A single glutamate stood out on the helical face of this target, because three side chains from one antibody chain crowded around it. The target was prefoldin subunit alpha from Candidatus Aenigmatarchaeota archaeon, possibly one domain of it, and the binder was an antibody Fv made of VH and VL.

Target sequence: MADKKELQEKALAYRILESRLEPMSKQRDLLLQRMAEIESTLESINELRRNKDEVLFPLGSTAYTFGKITSNKMIVEIGAGVALEKTPEEAAKILEERKNEVEDVIRKIQDQMVETANRLEILAPELESMVEGHENLEGG

Starting antibody: VH: EVQLVESGGGLVKPGGSLKLSCAASGFFFSFYHMSWVRQTPEKRLEWVAMIYSYDSSTYYPDSVKGRFTISRDNAKNTLYLQMSSLRSEDTAMYYCARVRQLYIFNYWGQGTLVTVSA VL: DIQMTQSPASQSASLGESVTITCLASQTILNQVAWYQQKPGKSPQLLIYAATKRADGVPSRFSGSGSGTKFSFKISSLQAEDFVSYYCQQYVSTFSTFGGGTKLEIK

Structure prediction before any mutation:
Amino acid sequence: MADKKELQEKALAYRILESRLEPMSKQRDLLLQRMAEIESTLESINELRRNKDEVLFPLGSTAYTFGKITSNKMIVEIGAGVALEKTPEEAAKILEERKNEVEDVIRKIQDQMVETANRLEILAPELESMVEGHENLEGG
Amino acid sequence: EVQLVESGGGLVKPGGSLKLSCAASGFFFSFYHMSWVRQTPEKRLEWVAMIYSYDSSTYYPDSVKGRFTISRDNAKNTLYLQMSSLRSEDTAMYYCARVRQLYIFNYWGQGTLVTVSA
Amino acid sequence: DIQMTQSPASQSASLGESVTITCLASQTILNQVAWYQQKPGKSPQLLIYAATKRADGVPSRFSGSGSGTKFSFKISSLQAEDFVSYYCQQYVSTFSTFGGGTKLEIK
């Protein structure tokens, strides 16, 4: 009686902890995608900072054209439909700061996931032993 | 002792289908995320599918998404990989792996070879 | 996808020497890197996780370091069984990726 109730309580705890990981994992993956987008934009800015006279512009599907950059200024969207005119250096600085902010959030989520995972690592062998013992009793 | 035994590999023509199985023992299968990882002839390791223990959510890289389906039967302690629209680049040794929490592969099977050749 | 660039692709060394293998990530992966050993004809085996932590039963001659985007794996005092292949893995994302591998050969 008590052993079966203890087993059910620990199995529930395991499932609750495991279920907390999925939302955190999804949030982290979205932020990692945002990080990749920021990095791609920074690479493009650095390419433009090398002052190429002619660059390749995609038109769509499989077609491209050549064009020249006519301004040393860029438009950076900062949210809520607002955009600012910035130099490449200023735009890169804004994006680097944004990258650091996203990384900090990812780190906090990952720390929480690690803590949860460590608790699961302790519970898993305990539950496996308890379930094996219960099966022997019920089978016998 | 944890054991993972893959089966179902073989020779198949491009565009064909194949279903891999992985028999698990020595642990409570339903508690663990499970994964398929492949190793190409060039010895590159590529993750190809994951299935969660909790809700059986599935995840795939773009290289196989839409062509491969991972599934599990917890009552039989068995993991599956249904492969379709096979291409020559899918030729690899396919390993079944138990996922340590946070997506580390701490137990691997011996692998089953899939060869896609005309 | 997060790319893992592993170098060198191969490395020669003598018994008792130390070697270092490097992986570069295309974006930060915090400390979420693992290192695997693969003996010929065998599946990979986990050696290091969380950049620096040895898996159970792994000898202390294996160590890892790094954070962010640059990670190193070191084998001190090489033994005969260490001349096999090694792989890094990022696991910061559900969409995990591996480095290209390093084959360690005896001189």

Residues were numbered sequentially along each chain shown. The structures here were modelled, and the outcomes were computed from them; no affinity was measured.

The glutamate was Glu18. In the starting model, VH His33 and Tyr54 packed against it, and VH Ser53 hydrogen-bonded to it. The rest of the VH surface faced more acid (Glu22, Glu121, Glu128) and a nonpolar strip that included Leu127 and Val131. VL sat over Arg28, Leu32, Arg107 and Gln110. The starting antibody served as the first template, and a candidate replaced it only when predicted to be better.

## Candidate 1: VL Leu30→Met

This mutation in CDR-L1 gave a poorer predicted binder, and the template was kept. Leu30 had packed on target Arg107 and Gln110. Met30 held both and added Ile106, so the local contacts did not explain the result. The only recorded loss was distant: the hydrogen bond from VH Tyr32 to Glu128.

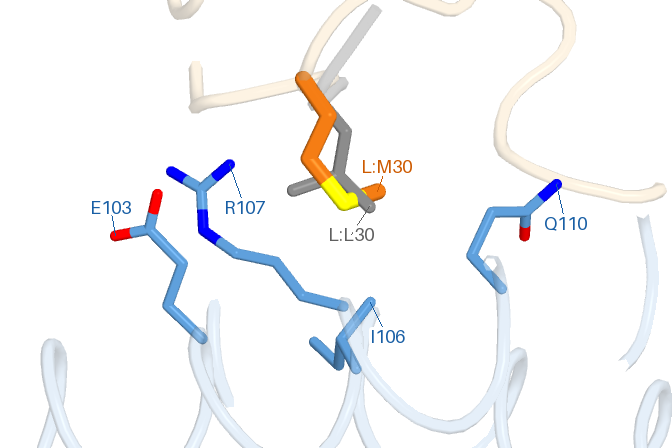
Close-up of VL Leu30→Met near target Glu103, Ile106, Arg107 and Gln110, with the old side chain gray, the new one orange and the target blue. Only one of the repeated predictions is pictured each time, with dashes for its possible hydrogen bonds; the text counts only contacts that most of the models share.

## Candidate 2: VH Tyr54→Leu with VL Ser93→Gly

Together, these mutations were predicted to bind far worse, so the template stood. In CDR-H2, Tyr54 had packed on target Glu18 and Ser19; in CDR-L3, Ser93 had only brushed Arg28, Asp29 and Leu32. The model could not place the altered antibody with confidence, leaving no new contacts to read. The old contacts did not show which mutation was responsible.

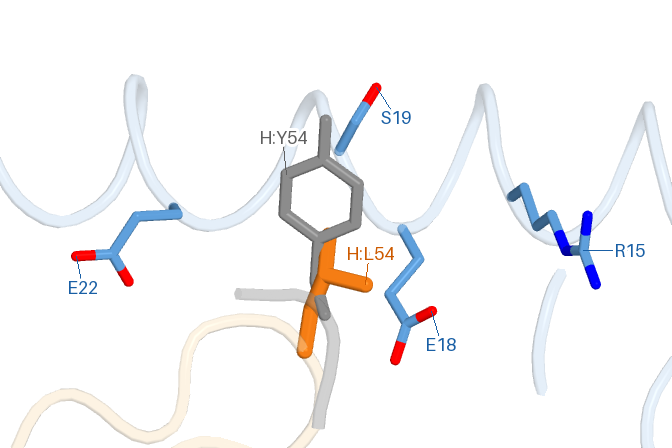
Close-up of VH Tyr54→Leu near target Arg15, Glu18, Ser19 and Glu22.

## Candidate 3: VH Arg100→Lys with VH Leu102→Arg

By the model, this CDR-H3 pair was much less likely to bind, and the template did not change. Arg100 had formed a salt bridge with target Glu121, while Leu102 had packed on Met113, Val114 and Ala117. No reliable placement came back for the double mutant. Lys100 kept the positive charge, whereas Arg102 brought a charge to a nonpolar patch, which may have been the costlier step. The two were not tested apart.

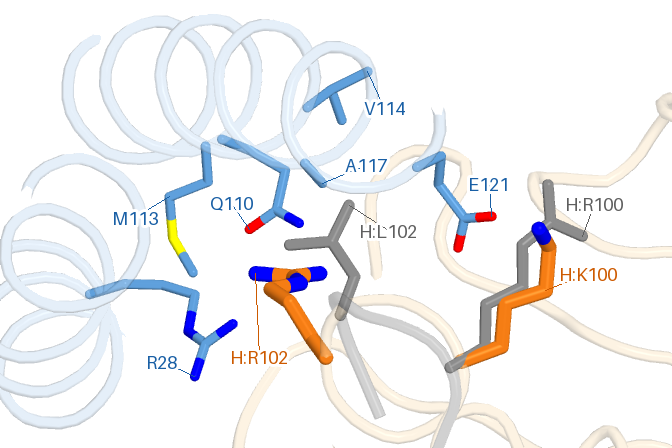
Close-up of VH Leu102→Arg and Arg100→Lys, laid onto the earlier design's pose, near target Arg28, Gln110, Met113, Val114, Ala117 and Glu121.

## Candidate 4: VH Phe28→Trp

The predicted effect was negative, and the template carried on unchanged. Phe28, in CDR-H1, had packed on target Glu128 and Val131. Trp28 kept Val131 but exchanged Glu128 for Leu7. The bulkier ring perhaps did not fit the space that Phe28 had filled.

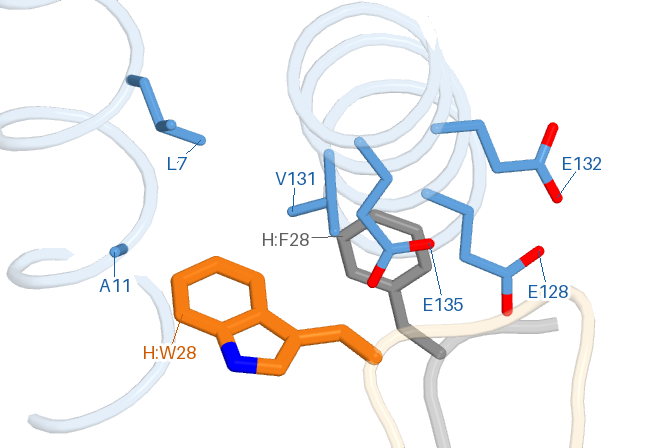
Close-up of VH Phe28→Trp near target Leu7, Ala11, Glu128, Val131, Glu132 and Glu135.

## Candidate 5: VH Ser30→Trp with VL Thr28→Asp

This candidate was predicted to bind far worse than the template, which was retained. The backbone of VH Ser30 had hydrogen-bonded to target Arg15, and VL Thr28 had packed on Glu103. With both mutations present, the modelled complex was too uncertain to interpret. Asp28 would have put a negative charge near the like-charged Glu103, a plausible handicap, but the large Trp30 could have contributed as much or more.

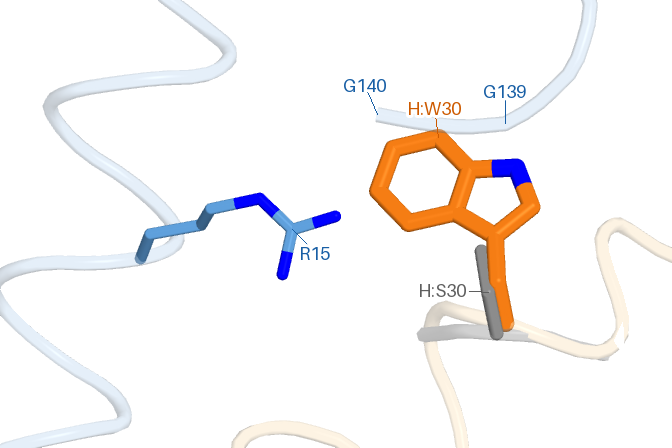
Close-up of VH Ser30→Trp near target Arg15, Gly139 and Gly140.

## Candidate 6: VH Tyr32→Arg with VH Tyr54→Met

The pair made a better predicted binder and became the new template. In CDR-H1, Tyr32 had hydrogen-bonded to target Glu128; Arg32 instead formed a salt bridge with Glu121. In CDR-H2, Tyr54 had packed on Glu18 and Ser19, while Met54 made only light contact with Arg15, Glu18 and Ser19. A positive side chain suited this acidic stretch, which may account for the gain, although the share owed to Met54 was unknown.

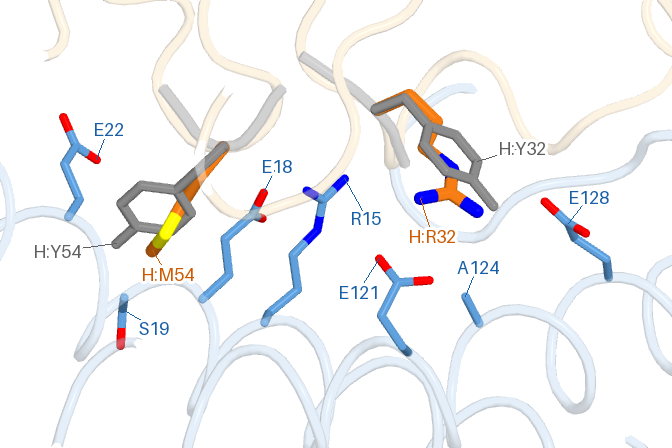
Close-up of VH Tyr54→Met and Tyr32→Arg near target Arg15, Glu18, Ser19, Glu22, Glu121, Ala124 and Glu128.

## Candidate 7: VH Phe31→Ser with VH Ser53→Lys

By the model, this candidate was far less likely to bind, and the template from candidate 6 remained. Phe31 had packed on target Ala11, Tyr14, Arg15 and Leu127, with a backbone hydrogen bond to Tyr14. Ser53 had hydrogen-bonded to Glu18. The mutated complex could not be modelled dependably. Swapping a large aromatic ring for a small polar group probably gave up much of that packing, but the effect of Lys53 was not separated from it.

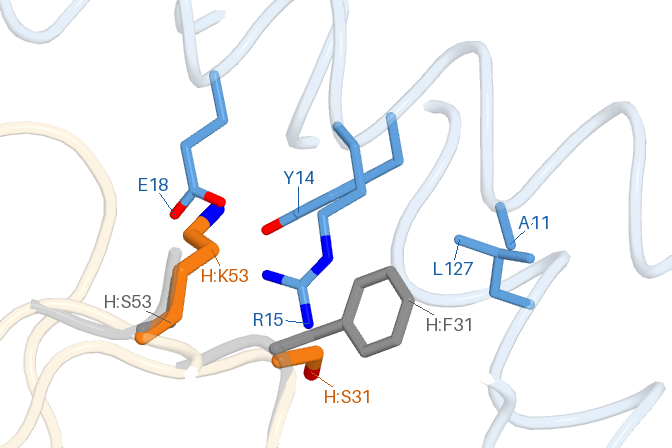
Close-up of VH Phe31→Ser and Ser53→Lys, laid onto the earlier design's pose, near target Ala11, Tyr14, Arg15, Glu18 and Leu127.

## Candidate 8: VL Val92→Ile

The predicted effect was positive, and Ile92 was carried into the template. Val92, in CDR-L3, had packed on target Leu32 while its backbone hydrogen-bonded to Arg28. Ile92 kept both contacts and extended its packing to Arg28 and Gln110. The slightly larger nonpolar side chain likely covered more of this surface.

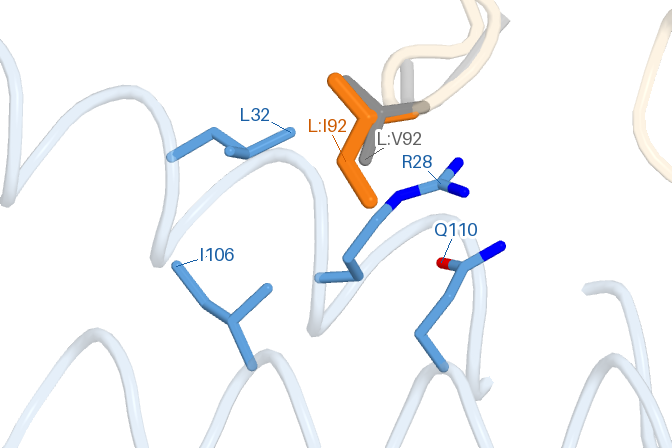
Close-up of VL Val92→Ile near target Arg28, Leu32, Ile106 and Gln110.

## Candidate 9: VL Leu30→Lys with VL Ser93→Phe

These two VL mutations were predicted to bind far worse, leaving the template in place. Leu30 had packed on target Ile106, Arg107 and Gln110, and Ser93 had lain lightly against Arg28, Asp29 and Leu32. The model settled on no trustworthy arrangement for the pair. Lys30 would have brought a positive charge close to Arg107, a likely source of repulsion, yet Phe93 could not be ruled out as the cause.

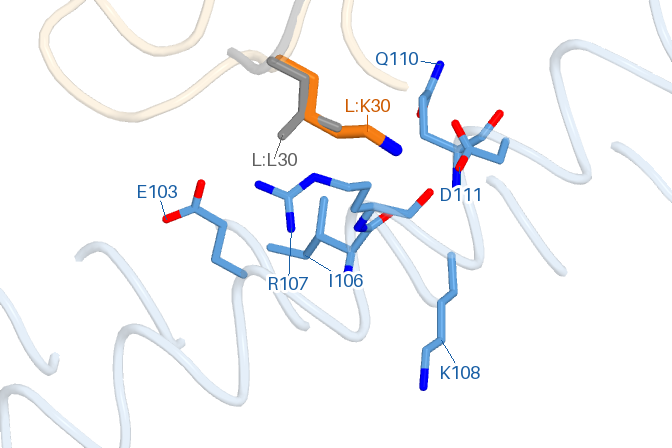
Close-up of VL Leu30→Lys, laid onto the earlier design's pose, near target Glu103, Ile106, Arg107, Lys108, Gln110 and Asp111.

## Candidate 10: VH Leu102→Val with VL Ser93→Asp

This was a much poorer predicted binder, and the template was not replaced. VH Leu102 had packed on target Met113, Val114 and Ala117; VL Ser93 had made slight contact with Arg28, Asp29 and Leu32. Once again the modelled placement was unreliable. Val102 stayed nonpolar but was smaller, so it may have filled the patch less well. The contribution of Asp93 remained open.

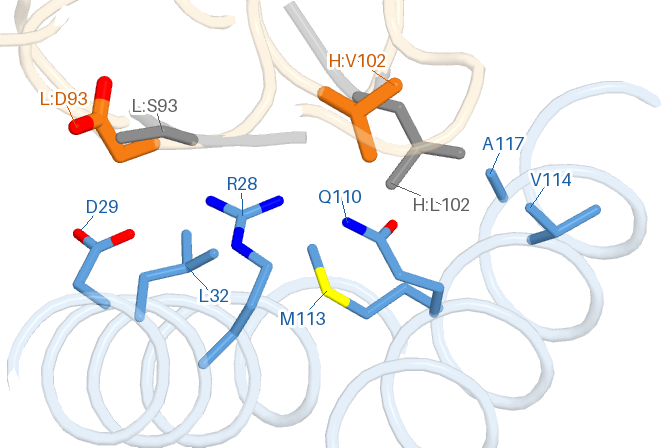
Close-up of VH Leu102→Val and VL Ser93→Asp near target Arg28, Asp29, Leu32, Gln110, Met113, Val114 and Ala117.

## Candidate 11: VH Phe28→Leu with VH His33→Phe

This CDR-H1 pair was predicted to bind better, and both mutations entered the template. Phe28 had packed on target Glu128 and Val131; Leu28 kept those contacts, added Leu127 and gained a backbone hydrogen bond to Glu128. His33 had packed on Glu18, and Phe33 reached Leu21 as well. Added nonpolar contact probably helped, though the two mutations were never separated. Nearby, Ser53 gained hydrogen bonds to Arg15 and Glu18, while Met54 lost its packing on Glu18.

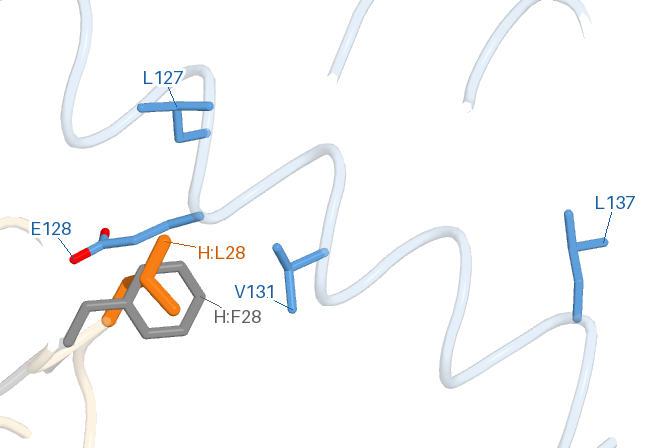
Close-up of VH Phe28→Leu near target Leu127, Glu128, Val131 and Leu137.

## Candidate 12: VH Ser30→Tyr

The model rated this candidate a poorer binder, and the template held. The backbone of Ser30 had hydrogen-bonded to target Arg15, but Tyr30 made no lasting contact with the target. Leu28 also lost Leu127, and Phe31 lost Arg15. The larger side chain may have disturbed this closely packed loop; new contacts from Met54 did not make up the difference in the prediction.

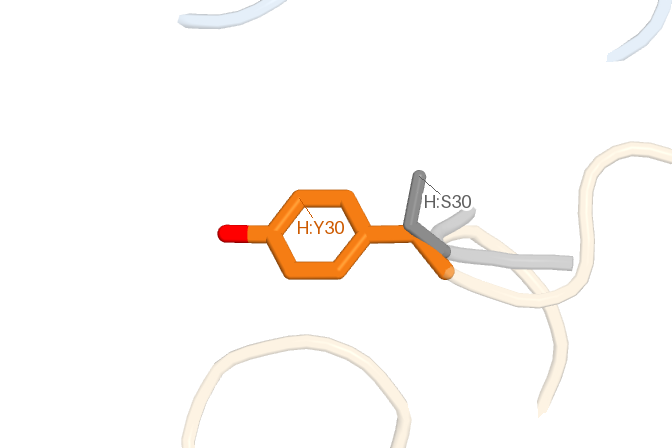
Close-up of VH Ser30→Tyr, with no target residue close enough to be drawn.

## Candidate 13: VH Ser53→His with VH Tyr103→His

The pair was less likely to bind, by the model, so neither mutation was adopted. Ser53 had hydrogen-bonded to target Arg15 and Glu18. His53 packed on both and kept its hydrogen bonds to Glu18, but lost the one to Arg15. Tyr103, in CDR-H3, had touched Ser25, Arg28 and Met113 only lightly; His103 held no stable contact. Ser30, Phe31 and Met54 all lost contacts with Arg15, a possible reason for the decline.

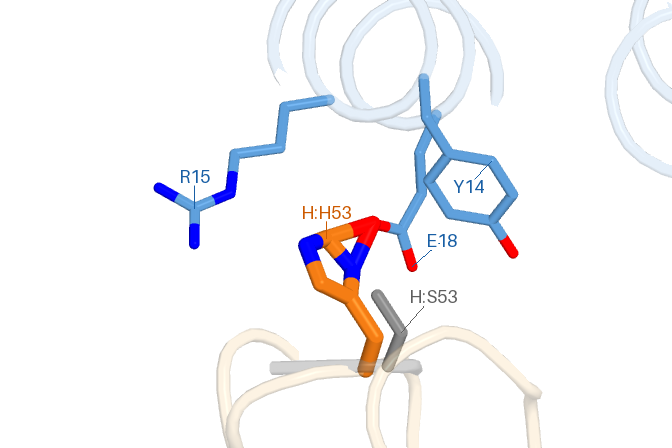
Close-up of VH Ser53→His near target Tyr14, Arg15 and Glu18.

## Candidate 14: VH Arg100→Asn

The predicted effect was essentially neutral, and the template was left as it was. By this stage Arg100 no longer held its original salt bridge and only grazed target Glu121. Asn100 did the same, so there was probably little left to lose. Elsewhere, Gln101 gained contacts with Tyr14, Leu21 and Leu120, while Phe33, Tyr52 and Ser53 each lost one.

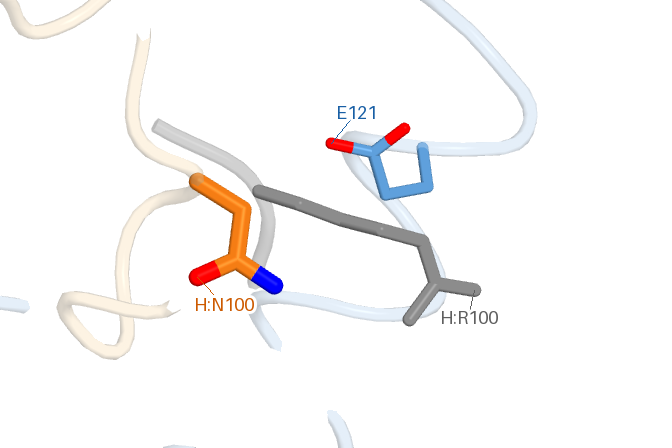
Close-up of VH Arg100→Asn near target Glu121.

## Candidate 15: VL Gln32→Trp

This CDR-L1 mutation was predicted to bind worse, and Gln32 stayed in the template. Gln32 had both packed on and hydrogen-bonded to target Gln110. Trp32 packed on Gln110 and Val114 but lost the hydrogen bond. That lost polar contact may have outweighed the extra packing. Thr28 and Ile92 in VL also lost contacts.

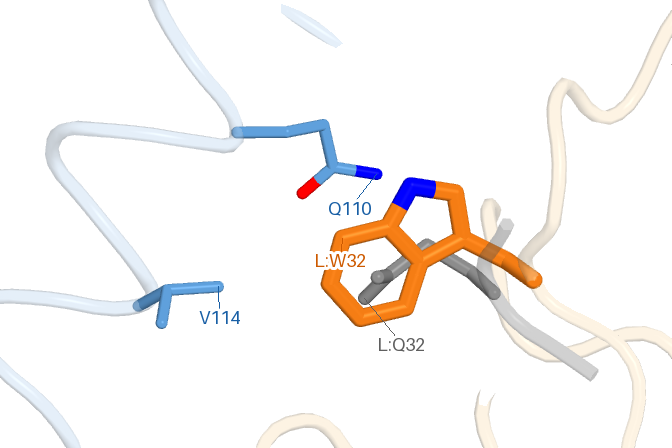
Close-up of VL Gln32→Trp near target Gln110 and Val114.

## Candidate 16: VH Tyr103→Arg with VL Ile92→Val

Together these made a poorer predicted binder, and the template was unchanged. Tyr103 had lightly touched target Ser25, Arg28 and Met113, whereas Arg103 found no steady partner. Val92 kept the backbone hydrogen bond to Arg28 but lost Ile92's packing on Leu32 and Gln110. That loss fitted the gain seen when Ile92 was introduced alone, though Arg103, placed near Arg28, may also have hurt.

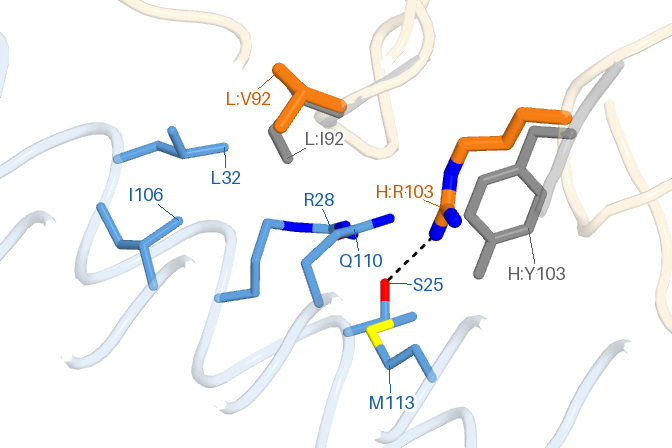
Close-up of VL Ile92→Val and VH Tyr103→Arg near target Ser25, Arg28, Leu32, Ile106, Gln110 and Met113.

## The best candidate

Candidate 11 was the overall best, and was predicted to bind far better than the starting antibody. It carried Phe28→Leu, Tyr32→Arg, His33→Phe and Tyr54→Met in VH, and Val92→Ile in VL.

Best sequence: VH: EVQLVESGGGLVKPGGSLKLSCAASGFLFSFRFMSWVRQTPEKRLEWVAMIYSMDSSTYYPDSVKGRFTISRDNAKNTLYLQMSSLRSEDTAMYYCARVRQLYIFNYWGQGTLVTVSA VL: DIQMTQSPASQSASLGESVTITCLASQTILNQVAWYQQKPGKSPQLLIYAATKRADGVPSRFSGSGSGTKFSFKISSLQAEDFVSYYCQQYISTFSTFGGGTKLEIK

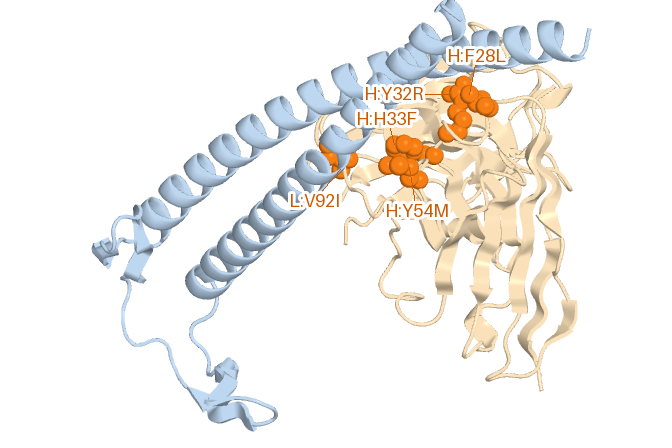
The whole final complex, with the target pale blue, the binder pale orange and the side chains that differ from the start as orange spheres.

## What this target wants from a binder

The predictions favored a nonpolar CDR-H1 with one positive charge. Leu28 and Phe33 improved the design as a pair, against Leu127, Val131 and Leu21 of the target, while Trp28 alone was worse. Phe31 appeared valuable for its broad packing, although its only replacement was tested alongside another mutation. Arg32 suited acidic Glu121, with some credit possibly due to Met54. Small Ser30 was favored: Tyr30 was worse alone, and Trp30 belonged to a failed pair.

In CDR-H2, Ser53 served Arg15 and Glu18 well, and pairs containing Lys53 or His53 fared worse. In CDR-H3, Leu102 matched a nonpolar patch, where Arg102 and Val102 each appeared in failed pairs. Position 100 tolerated Asn in the final template. Tyr103 was best left alone, on the limited evidence of two unfavorable pairs.

For VL, the predictions favored Ile92 over Val92, Gln32 for its hydrogen bond to Gln110, and Leu30 over Met30. Added positive charge near Arg107 and added negative charge near Glu103 both looked unwise, though each was tested only within a pair. Ser93 made little contact, yet Gly, Phe and Asp there all appeared in failed pairs, so changing it remained a risk of uncertain origin.